The binder covers a largely hydrophobic, helical surface, rich in leucine and methionine, on a Nif11 domain-containing protein from Nostocales. All structures and binding effects here are computed, not measured.

Target sequence: MNESLNAAQSELQVMEFLAAALQDKVLLDQLMEAMGAKDNAAIITMAVEHGYNFSQESLHQGLTKIFHLMTPIMQEQNLAVSEE

Starting binder, a nanobody: QVQLQESGGGLVQAGGSLRLSCAASGNISRYLAMGWYRQAPGKEREFVAGILVFGEINYADSVKGRFTISRDNAKNTVYLQMNSLKPEDTAVYYCAVLELTPLRPPELYSYWGQGTQVTVSS

Backbone model:
């Protein structure tokens, strides 16, 4: 397991975990409950149980980045866009 | 393949209200985020309002207090209630979703509707 302070690798783990949760109704429901309760320890525990390893700081940064993608950054500079 | 259809646009007097709807194919609870954007003639497309799958909501400063985004997962629909409309709100309004794919590595894809015209006369 790579324990280096590579923020990009840790954020990738966050994104992979979120992608897995979106495909798994049971996990998604559990994750939404933990996020609503602001229980970051439970979120990290769920992630470890599913094979993902990231810090609380990386989780926060990953979620913040997603939120900002909804704002001006969705202009096509860094995202694939389908106009259908 | 995501299909999005906006409706509810039209011509309205300043101070009036409109409610936009965006019906999505598939289960909208599985998209990372959904939102509304607008583009006025000669301007770049700009963010209006967005809602994350986890319930967090964000608005552009120019619409805060006047517009409300909401969703109905049972109907696979996201809404934009627009109150106190101003001529500067005149634009084509687009519904968009963010998909976070289970690919390795995961990728973010945006899908866009065809847009609905909102025109606010003074």
């Amino acid at each position: 397991m790579n324990e280096s302070l590579n923020a990009a690798q840790s954020e990738l783990q966050v994104m992979e975990f979120l992608a897995a949760a979106l495909q798994d109704k049971v996990l998604l429901d559990q994750l939404m409950e933990a996020m609503g309760a602001k229980d970051n320890a439970a979120i990290i525990t769920m992630a470890v149980e599913h094979g993902y390893n990231f810090s609380q700081e990386s989780l926060h940064q990953g979620l913040t980045k997603i939120f900002h993608l909804m704002t001006p950054i969705m202009q096509e500079q860094n995202l694939a866009v389908s106009e259908e | 393949q995501v299909q999005l259809q906006e409706s509810g646009g039209g011509l309205v007097q300043a101070g009036g209200s409109l409610r936009l709807s965006c019906a999505a194919s598939g289960n909208i609870s599985r998209y990372l985020a959904m939102g509304w954007y607008r583009q006025a003639p000669g301007k770049e497309r700009e963010f209006v309002a967005g809602i994350l799958v986890f319930g967090e909501i964000n608005y552009a400063d120019s619409v805060k207090g006047r517009f409300t985004i909401s969703r109905d997962n049972a109907k696979n629909t996201v809404y934009l209630q627009m109150n106190s409309l101003k001529p500067e709100d005149t634009a084509v309004y687009y519904c968009a979703v963010l998909e976070l794919t289970p690919l390795r590595p995961p990728e973010l894809y945006s899908y866009w509707g065809q847009g609905t015209q909102v025109t606010v006369s003074s």

Numbering runs sequentially along each chain, not by an antibody scheme. At the start, the binder's CDR3 loop lies along target M15 to Q23, while CDR1 and CDR2 reach target L22, I66 and F67. Binder F54 sits among target L18, L31, M32 and M35, and binder framework residues Y37, F47 and W112 cover the area around target M70 and M74. Substitutions always refer to the binder.

Design 1 combines S29N in CDR1 with P102R in CDR3. S29 only grazes target L22 and L28, and P102 rests on target Q23. The variant is predicted to keep about the same affinity, so the starting design remains the incumbent. N29 settles against target L28 and R102 spans target A19, A20 and Q23, but the pose shifts and binder P106 leaves target A19. The gains and the loss may cancel.

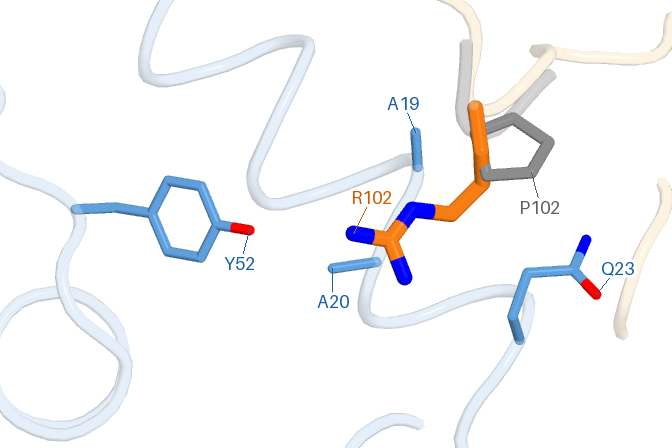
P102R beside target A19, A20 and Q23, with the old side chain gray, the new one orange and target residues blue. Dashes in these pictures mark polar contacts in a single prediction; the text counts only contacts that most of the models share.

Design 2 pairs N58Y in CDR2 with Y109I in CDR3. N58 lies against target F67, while Y109 has no steady partner. Relative to the incumbent, the pair gives a roughly equivalent predicted binder and is not kept. Y58 still meets target F67, and in a shifted pose the binder loses its F47 contact with target M70 and its L100 contact with target M15. The added ring seems to bring no net benefit.

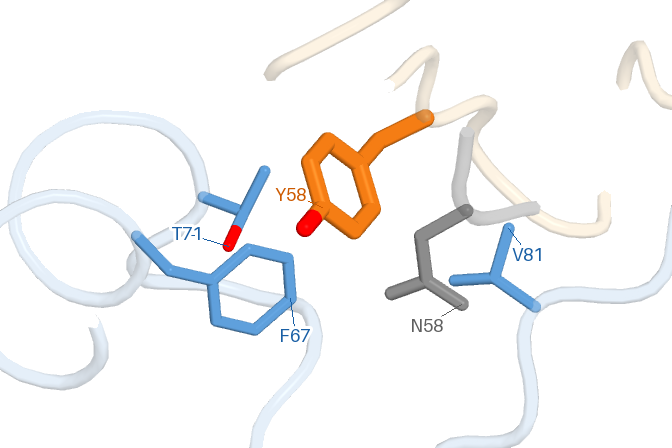
N58Y with target F67, T71 and V81.

Design 3 is P106V, at a CDR3 proline that sits on target M15, E16 and A19. Following the substitution, the modelled complex is less stable, and the incumbent stands. V106 holds only target E16, the pose moves, and binder F47 comes off target M70. Proline's ring restricts the backbone, so it may both shape the loop and fit this helix face.

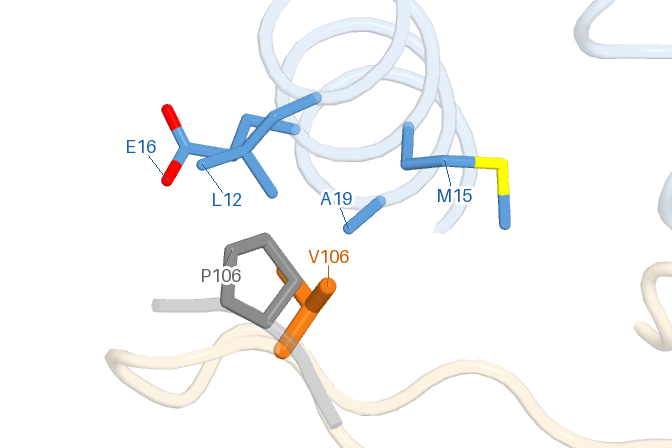
P106V with target L12, M15, E16 and A19.

Design 4 places P102K and Y109E in CDR3. P102 touches target Q23, and Y109 makes no lasting contact. The variant loses predicted affinity and is dropped. No reliable pose emerges, so contacts cannot explain the loss or assign it to either new charge.

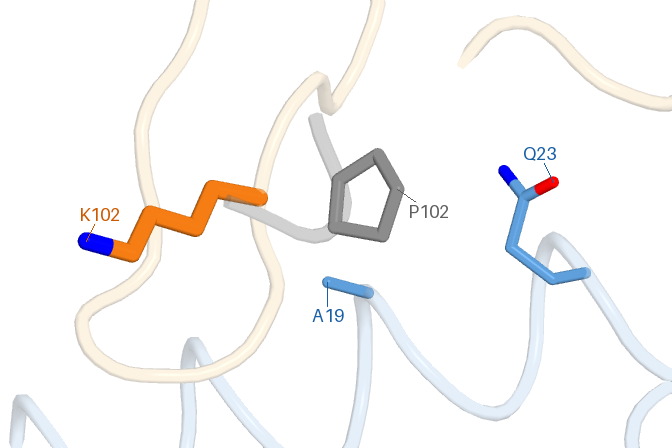
P102K laid onto the earlier design's pose, near target A19 and Q23.

Design 5 combines L52V in CDR2 with L100I in CDR3. L52 meets target F67, and L100 nestles among target M15, L18, A19 and L22. The result is computed to bind about as well as the incumbent, which stays. In a shifted pose, V52 adds target I66 and binder Y37 reaches target T71, but I100 gives up target L18 and L22, and binder F47 and P106 also lose some packing. Hydrophobic contact appears redistributed rather than improved.

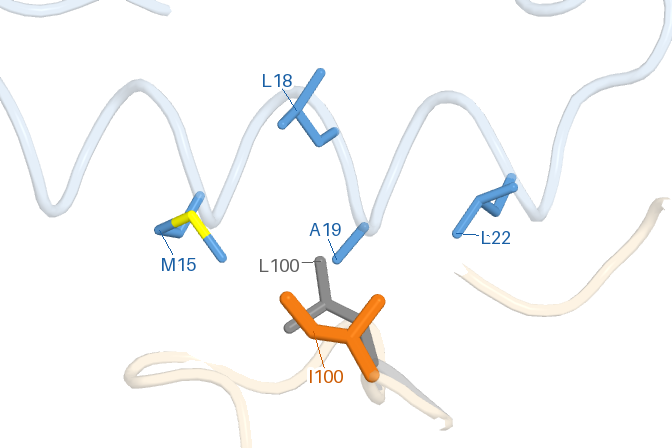
L100I with target M15, L18, A19 and L22.

Design 6, Y109F, removes the hydroxyl from a CDR3 residue with no steady hold on the target. The predicted complex is about equally stable, and the incumbent is unchanged. F109 finds no partner either, which probably explains why the hydroxyl matters little.

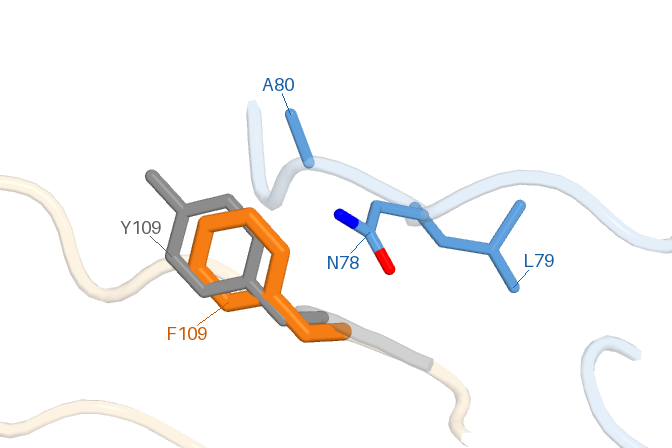
Y109F with target N78, L79 and A80.

Design 7 joins A33I in CDR1 with L52F in CDR2. A33 touches target M70, and L52 touches target F67. The variant gains predicted affinity and becomes the incumbent. I33 keeps target M70 and adds I66, while F52 lies against target L63 and I66. The larger nonpolar side chains plausibly fill space along this helix, though neither can be credited alone.

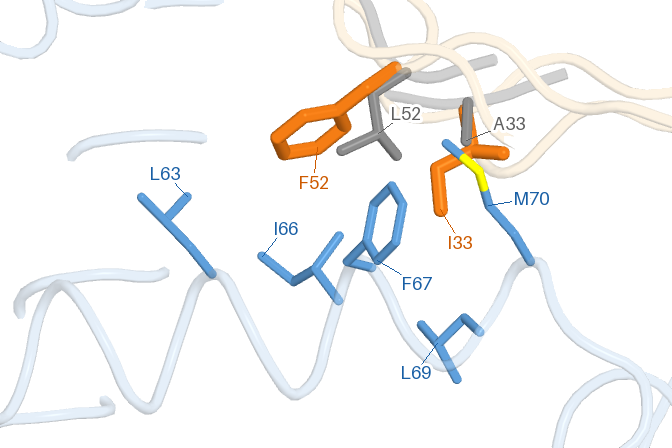
L52F and A33I with target L63, I66, F67, L69 and M70.

Design 8 is R30Q, at a CDR1 arginine that brushes target L22 and Q23. Relative to the new incumbent, it makes an approximately equivalent predicted binder and is not carried forward. Q30 hydrogen-bonds to the backbone of target L22 and binder W112 gains target M74, while binder L32 slips off target L22 as the pose shifts. A hydrogen bond at the rim may gain little over one to water.

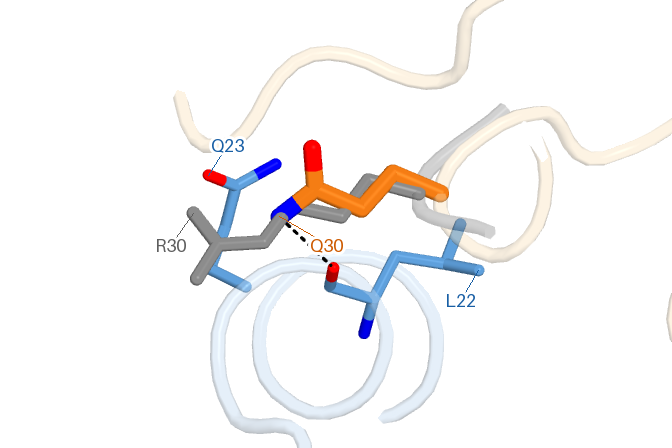
R30Q with target L22 and Q23.

Design 9, L32V, shortens a CDR1 side chain that contacts target L22 and I66. Following the substitution, the modelled complex is more stable, and this becomes the incumbent. V32 keeps only target I66, and the binder resettles: its I33 reaches target L69, its F54 trades target L28 for L63, and its R104 forms a salt bridge with target E16, although its V53 eases off target L22. The smaller residue may let its neighbours seat better.

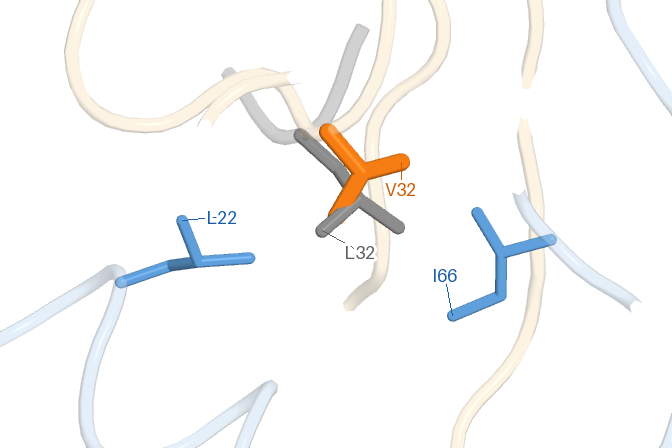
L32V with target L22 and I66.

Design 10 is S110E, at a CDR3 serine that skims target M74. The variant loses a great deal of predicted affinity and is discarded. E110 only grazes target M70. The shifted pose makes some new contacts, but separates binder I33, F47 and L100 from target L69, M70 and M15, respectively. A carboxylate without a partner is probably costly beside these methionines.

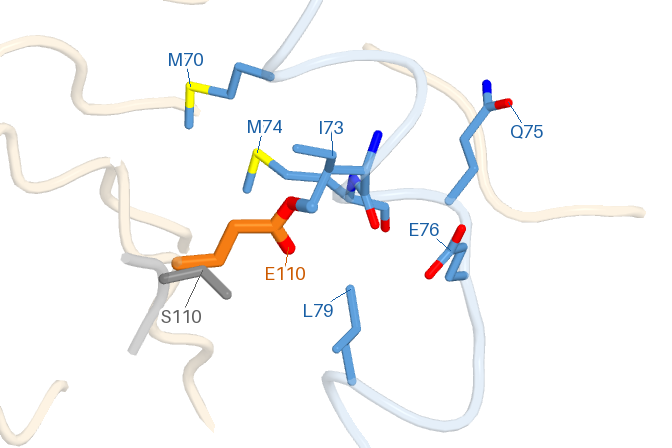
S110E with target M70, I73, M74 and E76.

Design 11 applies R30Q and P106V together. R30 lightly touches target L22, and P106 sits on target M15, E16 and A19. Relative to the incumbent, the pair makes a far poorer predicted binder and is rejected. There is no dependable pose to inspect, though the earlier single substitutions point toward P106V.

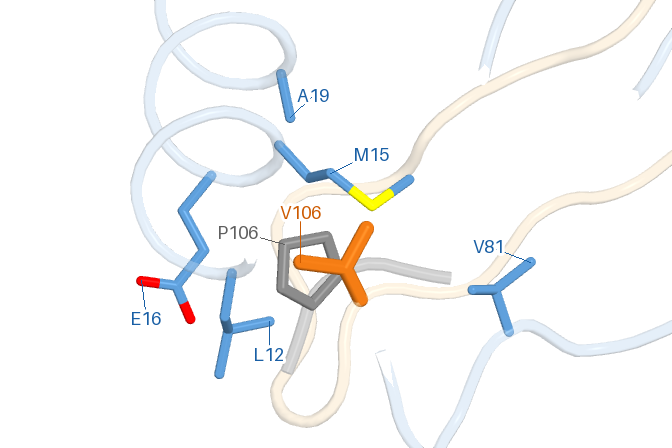
P106V, from the paired substitution, with target L12, M15, E16 and A19.

Design 12 makes P106V alone on the incumbent, again replacing the contact with target M15, E16 and A19. The computed complex is much less stable, so proline stays. V106 retains target M15 and E16 but not A19. Binder N58 loses target F67, while binder V53 and R104 gain packing on target L22 and E16, respectively. Valine misses target A19 here as in design 3, which suggests that proline's shape matters, and this substitution could by itself account for design 11.

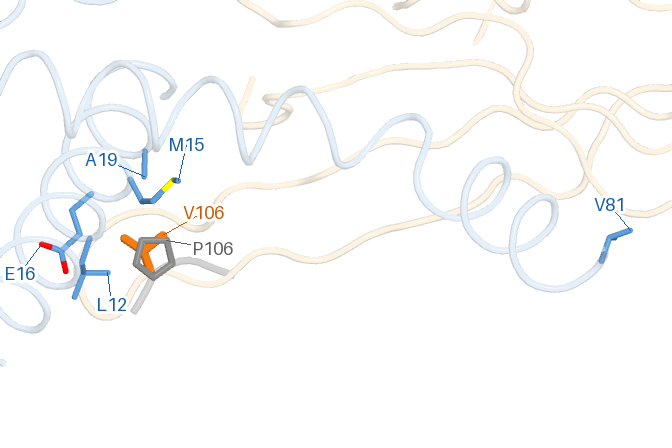
P106V alone, with target L12, M15, E16 and A19.

Design 13 combines V53F in CDR2 with P105G in CDR3. V53 is in marginal contact with target L22 and M32, as P105 is with target L12. The variant's predicted affinity falls sharply, and the incumbent holds. No trustworthy pose is found. The phenyl ring might crowd the interface or glycine might loosen the loop, but the effects cannot be separated.

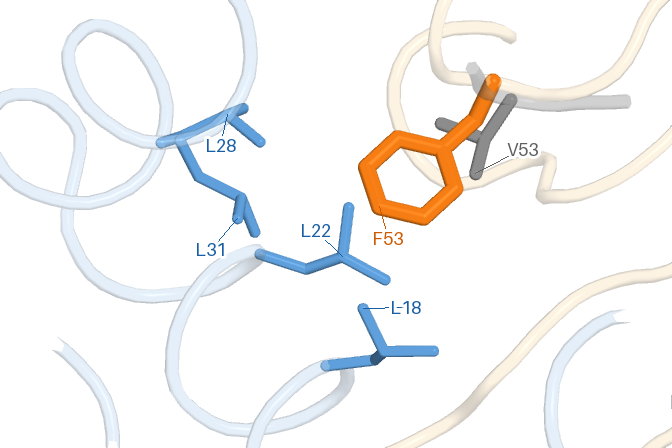
V53F with target L18, L22, L28 and L31.

Design 14 pairs V32Q in CDR1 with L100V in CDR3. V32 rests on target I66, and L100 on target M15, L18, A19 and L22. Against the incumbent, this is expected to be a much poorer binder, and it is set aside. Its pose is uncertain. A polar amide beside target I66 and a shorter reach toward the other helix are both plausible costs.

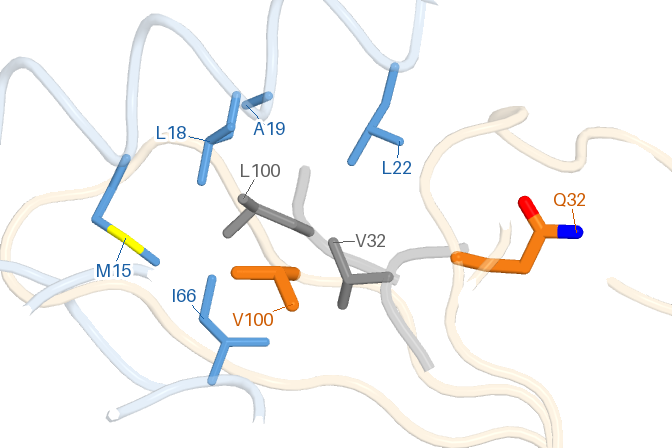
L100V and V32Q laid onto the earlier design's pose, with target M15, L18, A19, L22 and I66.

Design 15 is F52D, at the CDR2 ring that now contacts target L63, I66 and F67. Following the substitution, the predicted complex is far less stable, and phenylalanine is retained. No convincing pose results. Aspartate likely both removes the ring's packing and brings a charge to a nonpolar patch.

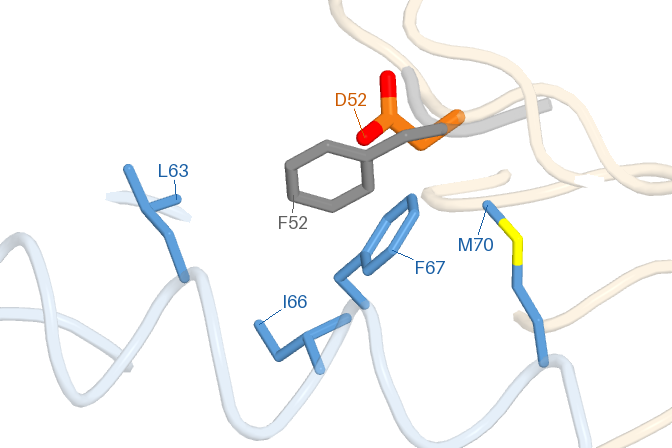
F52D laid onto the earlier design's pose, with target L63, I66, F67 and M70.

Design 16 combines S29I in CDR1 with E56F in CDR2. S29 brushes target L22 and L28, and E56 lies against target F67. The variant loses much of its predicted affinity and is not kept. I29 meets target L28 and F56 stays on target F67. The pose shifts, adding packing elsewhere but pulling binder I33 from target L69 and binder L100 from target M15. Both losses also occur in design 10 and may matter, though neither substitution can be blamed alone.

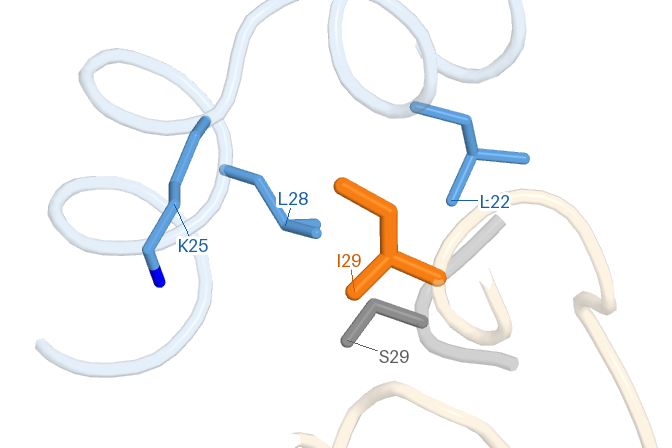
S29I with target L22, K25 and L28.

The best overall is design 9, carrying L32V, A33I and L52F. It is predicted to bind far better than the start, with moderate confidence in the modelled interface.

Final sequence: QVQLQESGGGLVQAGGSLRLSCAASGNISRYVIMGWYRQAPGKEREFVAGIFVFGEINYADSVKGRFTISRDNAKNTVYLQMNSLKPEDTAVYYCAVLELTPLRPPELYSYWGQGTQVTVSS

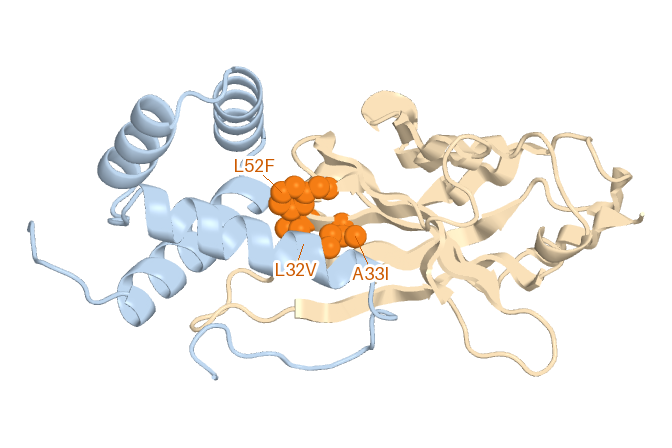
The whole final complex, with the target pale blue, the binder pale orange and side chains that differ from the start as orange spheres.

The predictions favor a binder with well-fitted nonpolar side chains on both main helical stretches. Against target L63 to M70, they prefer a compact valine at binder position 32, with isoleucine at 33 and phenylalanine at 52 as a pair. Against target M15 to L22, they favor proline at binder 106 and retain leucine at 100, with binder R104 pairing with target E16. Binder F54 and the framework aromatics Y37, F47 and W112 also carry the modelled interface, although these and R104 are never varied.

The predictions argue against valine at binder 106 and acidic residues at 52 or 110. They also disfavor the pairs P102K with Y109E, V53F with P105G, V32Q with L100V, and S29I with E56F. Extra contacts or greater hydrophobicity alone do not ensure better predicted binding, and a side chain seems to help only when the rest of the binder can still seat well.